Mutations in a minibinder against large ribosomal subunit protein bL9

The target is large ribosomal subunit protein bL9.

Target sequence: MKVVLLKDVAGLGIRGQVVKVAEGYGRNYLIPKGLAEEATPGRIKELARLDQAREERVERLAAQARKVAAGLKGLTVRIPARAGEGGKLFGSVGNKDIAAALAARHNLKIDRKKLELKEPIRSLGKFPVLARLHPGVQVEFEVEVVDNGT

Starting binder sequence: SEELERAIKRAVRILMKVLKENGYPDKTKEEVEEGLREFLKLNNKEFVEKFVKMIKEKSDEELTKIFYKALAYGIEEGFRMKLYKAIQKVQ

Predicted complex (target, then binder):
């Protein structure tokens, strides 16, 4: 018989896996113990639909990430900031500020958690930033912190 | 077996690189290896043989793509299910 595992079962498989087992093992041990449920044709069809929907979502996210990466490639994002003597900022520029500038100036909505900056920026100048948008999709762009001074 | 150990070591090496490049620099080699060994122990002998065959026959580039695709399903549970399906396709 075929069963869907509800939990990891050593020597048999992982949770969510459809496995073929002896009838007695399935009906008298796995199912009563809550380790599996019967994989009826209807249940298998439902699982295939859920898997297809997840696969489509993952691919859509990957395609969206590649589009955003193309928009970031070769981009210099300018962030005005108040600087004091020697070009030192009164505060710092971090991932939050970079994400905000990307949204406001370039219409690129990127989660700040996907931006990698080694340290907060505390001076005027140009700094590389890495965007890790999706597994296997990353791009480096440039942030230029410019004096907001009048 | 010795062949299994070599396959595990190669898979861990490639997976460490994939994880580091994709925002998981805190995963240690020991954690990744233990997770892979536990995953393999949950499966039958035939499946483990398919894993060994996949690791032996595929290039580093091919294995990297398989691990990227699995990682797109998340860390842990989603990764395991997608990797499981990739290994099951080995003939």
């Amino acid at each position: 018989m075929k069963v869907v595992l509800l939990k990891d079962v050593a020597g048999l498989g992982i949770r969510g896996q459809v496995v073929k087992v002896a009838e007695g093992y399935g009906r008298n041990y796995l199912i009563p113990k809550g380790l599996a449920e019967e994989a009826t044709p209807g249940r298998i069809k439902e699982l295939a639909r859920l898997d297809q929907a997840r696969e489509e979502r993952v691919e859509r996210l990957a395609a969206q990430a590649r589009k955003v990466a193309a928009g970031l490639k070769g981009l210099t994002v300018r962030i005005p900031a108040r600087a004091g003597e020697g070009g030192k900022l009164f505060g710092s520029v971090g991932n939050k500020d970079i994400a905000a500038a990307l949204a406001a100036r370039h219409n690129l909505k990127i989660d700040r958690k996907k931006l990698e900056l080694k340290e907060p920026i505390r001076s005027l100048g140009k700094f590389p930033v890495l965007a890790r948008l999706h597994p296997g999709v990353q791009v480096e762009f440039e942030v230029e912190v410019v004096d907001n001074g009048t | 077996s010795e062949e299994l150990e070599r396959a595990i070591k190669r898979a861990v090496r490639i997976l460490m690189k994939v994880l580091k490049e994709n925002g998981y620099p805190d995963k240690t080699k020991e954690e990744v290896e233990e997770g892979l060994r536990e995953f393999l122990k949950l499966n039958n002998k035939e499946f483990v043989e398919k894993f060994v065959k996949m690791i032996k026959e595929k290039s580093d580039e091919e294995l990297t793509k398989i691990f990227y695709k699995a990682l797109a399903y998340g860390i842990e549970e989603g990764f395991r299910m997608k990797l499981y399906k990739a290994i099951q396709k080995v003939q």

Every structure and binding effect described here is predicted by computation, and none has been measured in a laboratory.

Trial 1. The starting binder receives N43D and L71Q together. N43 sits in a loop and only grazes target residues G11 to I14 and Q17, while L71, in helix 4, rests against target P135. The result is a large predicted loss, and neither mutation is kept. The variant cannot be placed reliably on the target. A new charge beside the target loop may be costly, as may a polar group against the proline ring, but the two effects cannot be separated.

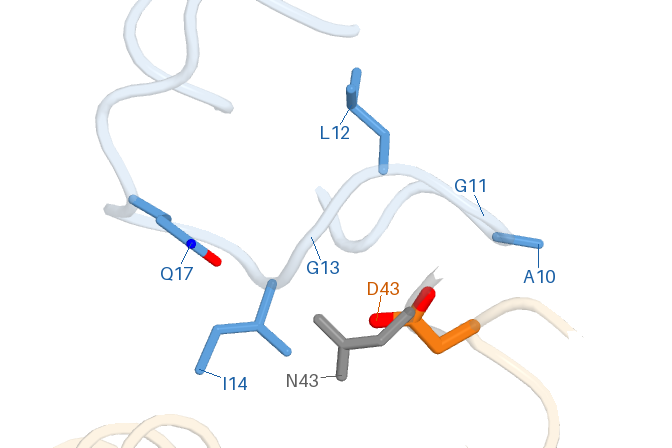
N43D near target residues A10 to I14 and Q17, with the old side chain in gray, the new one in orange and the target's residues in blue. Throughout, dashed lines are the polar contacts of just the one model drawn; the text counts only contacts that most of the models share.

Trial 2. Y68F removes the hydroxyl from a helix 4 tyrosine that lies against target G136. The mutation is predicted to be strongly deleterious, so Y68 stays. No dependable model of the complex emerges. Since the ring is preserved, the position may need a polar tip, although the starting contacts show no hydrogen bond from the hydroxyl that would explain this.

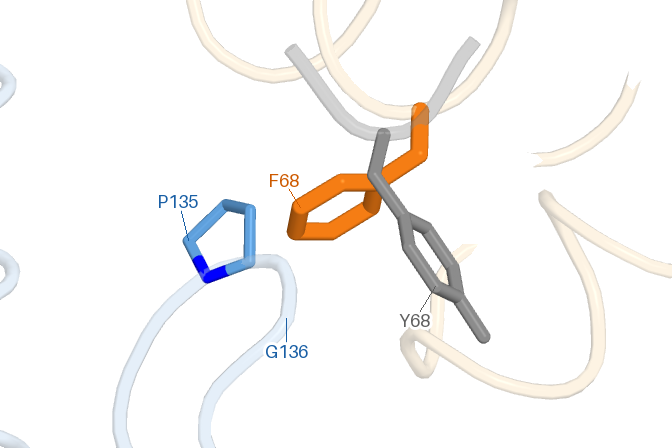
Y68F beside target P135 and G136.

Trial 3. Y73D puts a short acid in helix 4, where the tyrosine leans on target R54 and V58, hydrogen-bonds to target E55, and bonds to R54 through its own backbone. The variant comes out far behind in the prediction and is dropped. Its position on the target is uncertain. Aspartate probably offers too little surface to cover this target helix, and its charge may repel E55.

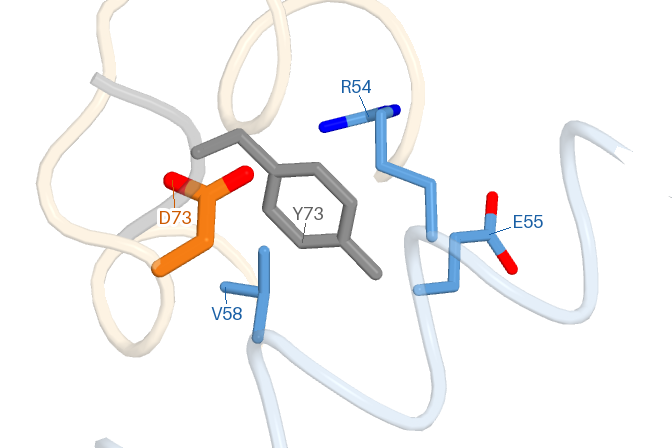
Y73D with target R54, E55 and V58.

Trial 4. In helix 2 of the binder, F39 presses against target I14, and F39M exchanges its ring for a flexible, nonpolar chain. This is predicted to weaken binding, and F39 remains. There are no trustworthy new contacts to inspect, but hydrophobicity alone seems insufficient. A rigid, flat ring may give the isoleucine a better surface to rest on.

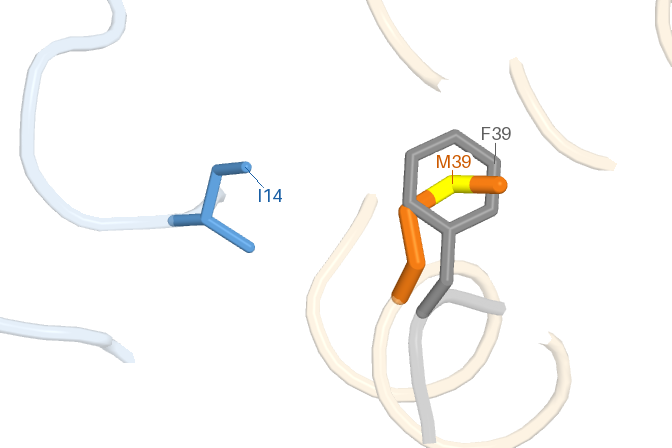
F39M next to target I14.

Trial 5. F39A cuts the same ring, which covers target I14, back to a methyl group. The predicted loss is large, and the starting binder is still the best design so far. The alanine variant has no well-defined binding arrangement. It fares worse than methionine, plausibly because it gives up the reach toward I14 as well as the flat shape.

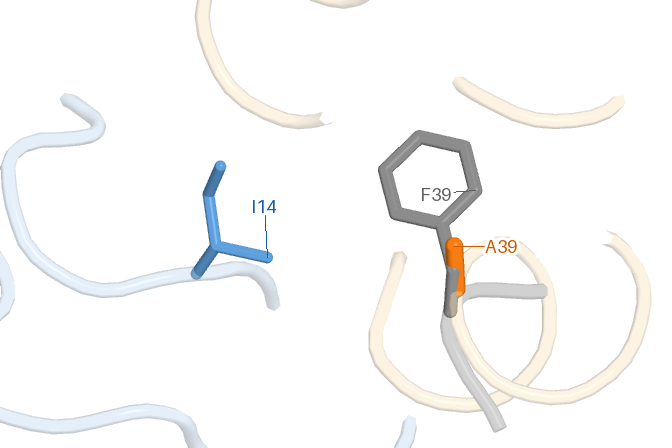
F39A next to target I14.

Trial 6. M81L introduces a branched side chain in helix 5, where methionine lies across target I14, G16 and Q17. The mutation is predicted to be neutral and is not carried forward. Leucine keeps only the contact with I14, while binder Y73 gains packing against target E55 and binder E77 against target R15. Covering I14 may be this position's main job, or the gains elsewhere may offset what is lost.

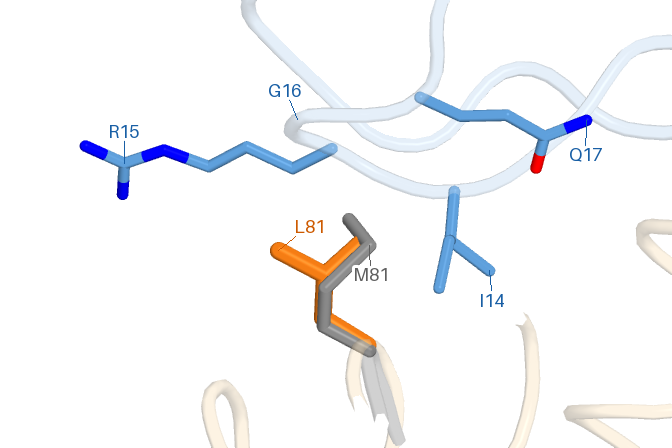
M81L among target I14, R15, G16 and Q17.

Trial 7. R80K swaps one positive residue for another in helix 5. The arginine forms a salt bridge with target D8 and lies along target I14. Lysine is predicted to be harmful, so R80 is retained. The modelled complex is too uncertain to show what lysine touches. Charge alone appears inadequate, perhaps because arginine's longer reach and flat guanidinium group let it engage both the acid and the isoleucine.

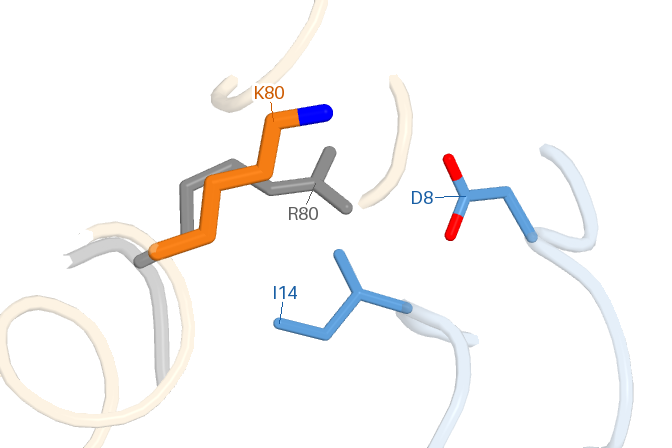
R80K with target D8 and I14.

Trial 8. F39H replaces the helix 2 phenyl ring on target I14 with a smaller, more polar ring. It comes out about level in the prediction, and the design keeps F39. Histidine still rests on I14. Binder N43 gains a hydrogen bond to target Q17, and binder Y73 trades its hydrogen bond to target E55 for packing. Taken with methionine and alanine, this suggests that a flat ring matters more at position 39 than strong hydrophobicity.

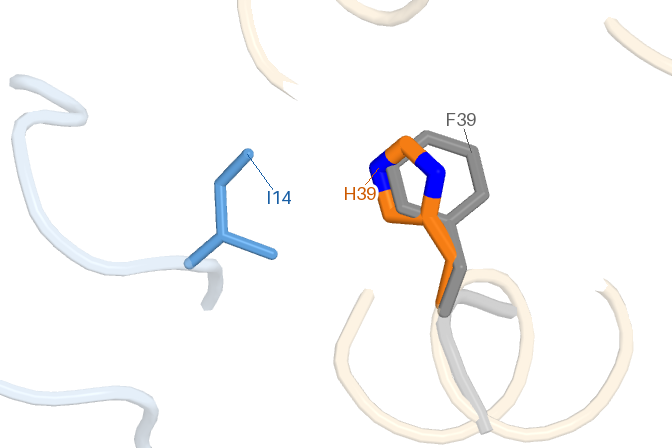
F39H next to target I14.

Trial 9. K20R alters a helix 1 lysine that only brushes target R132. Predicted binding is essentially unchanged, and the mutation is set aside. Arginine makes the same glancing contact, so the swap probably matters little because it preserves the charge at the edge of the interface.

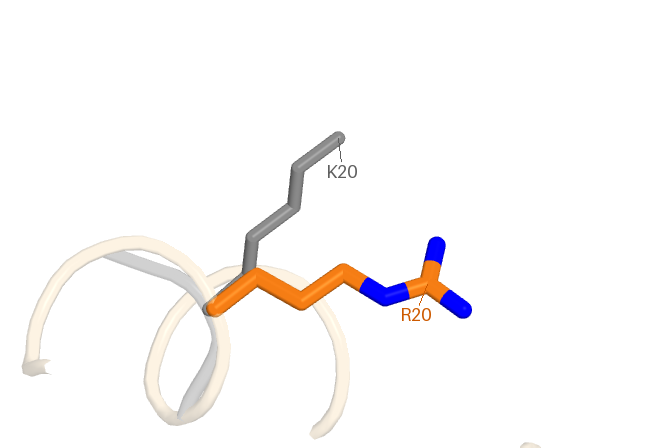
K20R, with no target residue near enough to be drawn.

Trial 10. R80N puts a short, neutral amide in place of the helix 5 arginine that pairs with target D8 and touches target I14. The outcome is a predicted loss, and R80 again stays. No reliable bound structure is obtained. Asparagine cannot form a salt bridge, and the similar result with lysine suggests that this site depends on arginine's particular length and shape.

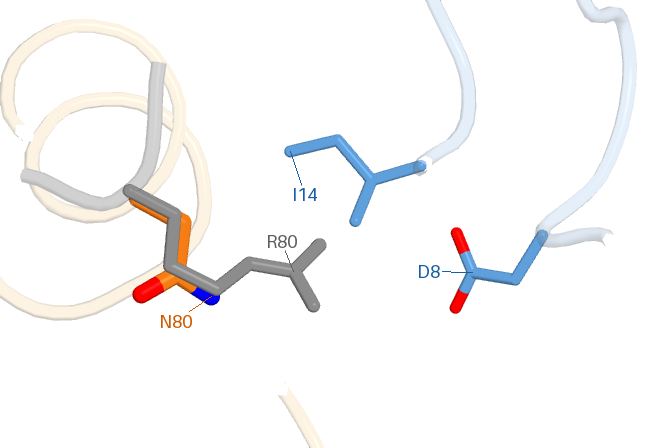
R80N with target D8 and I14.

Trial 11. E21W brings a bulky aromatic residue into helix 1, at a glutamate whose backbone hydrogen-bonds to target R132. The mutation is predicted to be deleterious and is discarded. The variant's contacts are unresolved. A backbone bond could in principle survive the swap, so the cause may be crowding by the indole ring or the loss of a negative charge near R132.

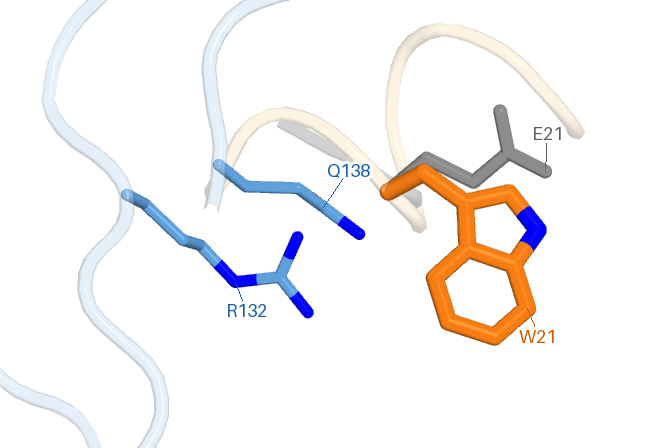
E21W laid onto the earlier design's pose, with target R132 and Q138.

Trial 12. Y73W enlarges the helix 4 aromatic that lies on target R54 and V58 and hydrogen-bonds to target E55. This is predicted to strengthen binding, and the variant becomes the best design so far. Tryptophan keeps the bond to E55 and the backbone bond to R54, and now packs against target D51 and R54 rather than V58. Binder A72 also settles against target P135. The indole probably suits this helix because it offers a broad face while still carrying a hydrogen-bond donor, both of which aspartate lacks.

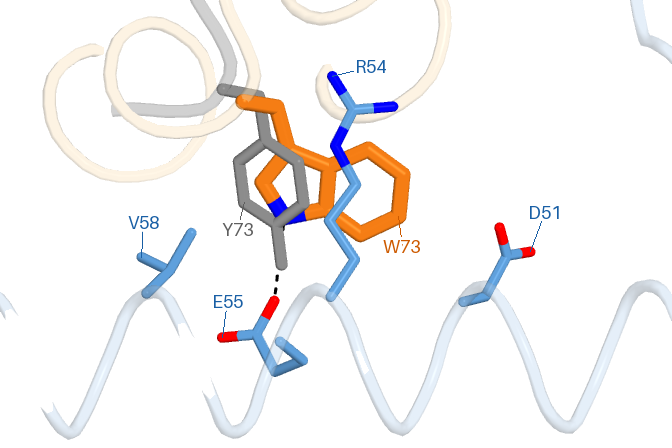
Y73W with target D51, R54, E55 and V58.

Trial 13. K9E reverses the charge of a helix 1 residue that has no lasting contact with the target. It is predicted to be harmless but brings no gain, so the design continues with Y73W alone. Glutamate does not engage the target either, which likely explains the indifference.

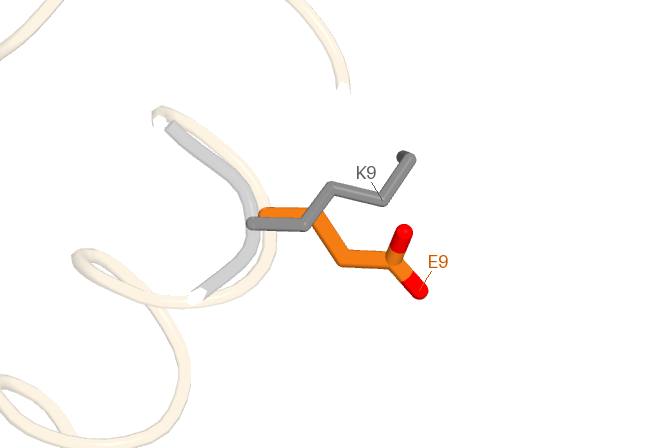
K9E, with no target residue close enough to appear.

Trial 14. Y68E and E77Q are made together. In the best design so far, Y68 of helix 4 touches target P135 and G136, and E77 of helix 5 forms a salt bridge with target R15. The pair comes out ahead in the prediction, and both mutations join Y73W. E68 stays against G136, while Q77 packs along R15 and hydrogen-bonds to its backbone. That close fit may make up for the salt bridge, and glutamate may supply the polar tip that phenylalanine lacks at position 68. Neither mutation can be given the credit alone.

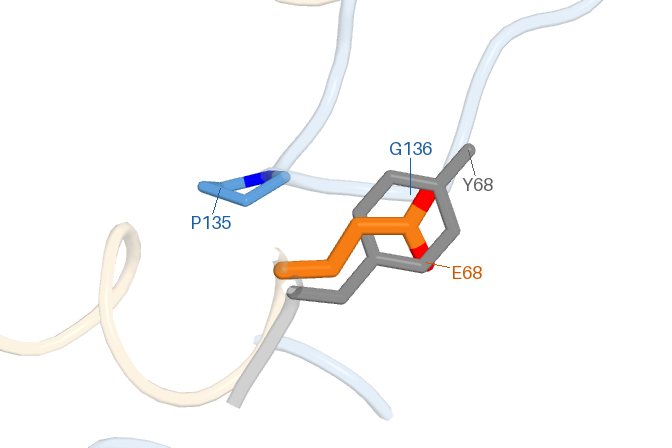
Y68E beside target P135 and G136.

Trial 15. N43T places a short, branched residue in the binder loop, where asparagine skims target G11 to I14 and Q17. The predicted effect is neutral, and threonine is not adopted. It makes only faint contact with G11 and L12. Binder Y84 gains packing against target I14, while binder L42 loses its backbone hydrogen bond with target G11, and these changes may roughly cancel.

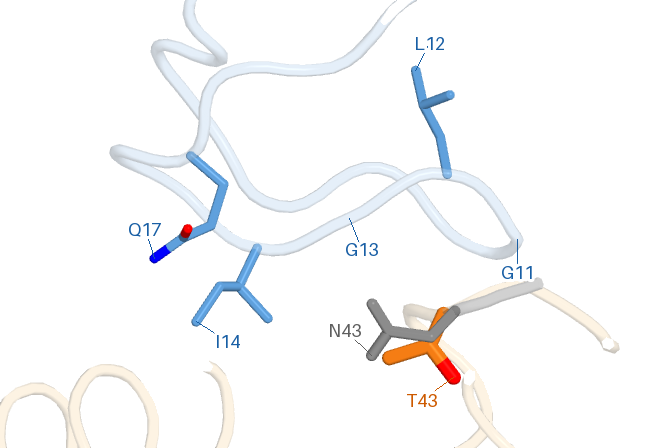
N43T near target G11 to I14 and Q17.

Trial 16. E68L and A72K both change helix 4, where E68 meets target G136 and A72 meets target P135. Together they are predicted to be very harmful, and both are left behind. The variant finds no convincing placement on the target. Leucine removes the polar tip at position 68, and lysine may be too large for alanine's space or be repelled by target R54. Either mutation, or both, could be responsible.

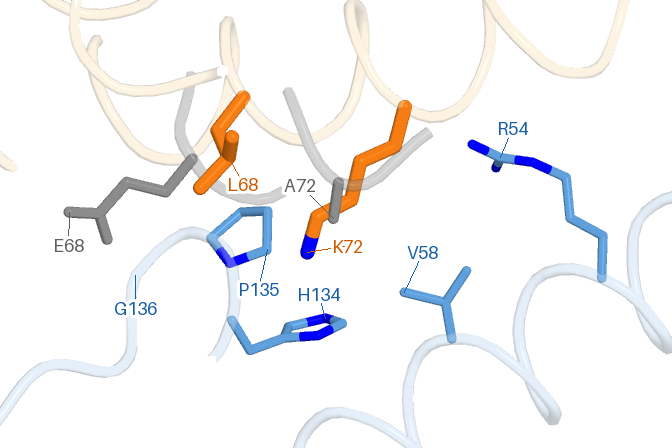
A72K and E68L with target R54, V58, H134, P135 and G136.

Trial 17. E68S shortens the helix 4 side chain that sits against target G136 and removes its charge. The variant comes out behind in the prediction, so E68 is kept. Serine scarcely reaches target P135 and G136, and binder R80 loses its packing against target I14. Position 68 therefore seems to need length as well as polarity.

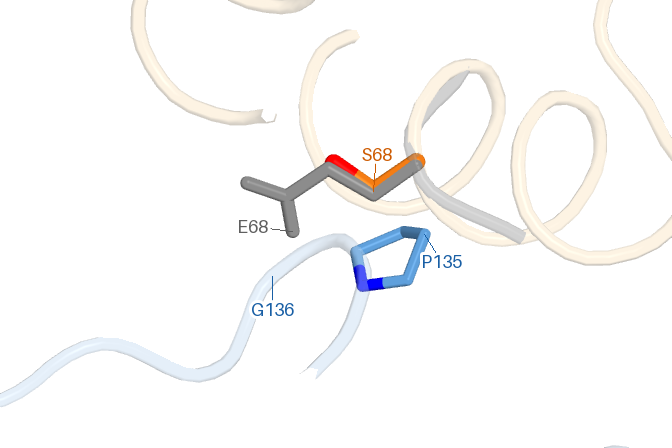
E68S beside target P135 and G136.

Trial 18. N43Q adds a methylene group to the binder's loop asparagine, which lightly touches target G11 to I14 and Q17. The mutation is predicted to be beneficial and is carried forward. Glutamine hydrogen-bonds to target Q17, while binder Y84 gives up its own hydrogen bond to that residue and binder K85 gains packing against target D51. The extra length probably lets the amide meet Q17 more comfortably than asparagine or threonine can.

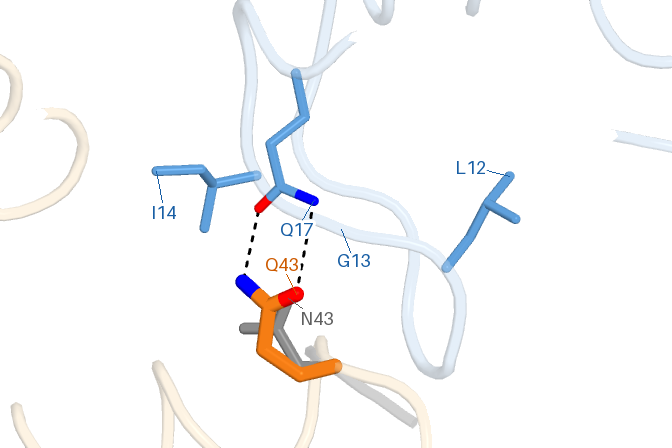
N43Q near target L12, G13, I14 and Q17.

The best design overall carries N43Q, Y68E, Y73W and E77Q. It shows a large predicted gain over the starting binder, and its interface is modelled with confidence.

Final binder sequence: SEELERAIKRAVRILMKVLKENGYPDKTKEEVEEGLREFLKLQNKEFVEKFVKMIKEKSDEELTKIFEKALAWGIEQGFRMKLYKAIQKVQ

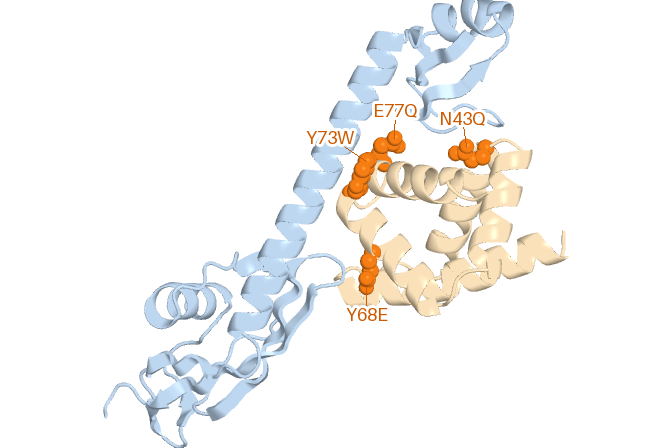
The whole final complex, with the target in pale blue, the binder in pale orange and the side chains that differ from the start as orange spheres.

Along the target stretch from D8 to Q17, the predictions favor a binder that covers I14 and makes polar contacts around it. That means a flat ring at binder position 39, either phenylalanine or histidine, methionine or leucine at 81, and arginine at 80 to pair with target D8. Glutamine is preferred at 43, where it reaches target Q17. Glutamine at 77 fits against target R15, though it is tested only together with Y68E. In the final model, binder K41 and L42 also hold the target loop through backbone hydrogen bonds, and binder Y84 rests on target Q17, but no trial varies these residues.

On the target helix from D51 to V58, the predictions favor a large aromatic with a hydrogen-bond donor at binder position 73, with tryptophan ahead of tyrosine. Binder K82 and K85, both untested, add salt bridges to target E55 and D51, respectively. Around target R132 to G136, the favored design has a long side chain with a polar tip at 68, keeps the nonpolar L71 and small A72 against target P135, and retains the hydrogen bonds from binder E21 and N22.

The predictions argue against removing the ring at binder position 39, replacing R80 even with lysine, and placing aspartate at 73, tryptophan at 21, or phenylalanine or serine at 68. They also disfavor N43D with L71Q and E68L with A72K, each judged only as a pair. Mutations at the rim or away from the interface, such as K20R and K9E, are expected to do little.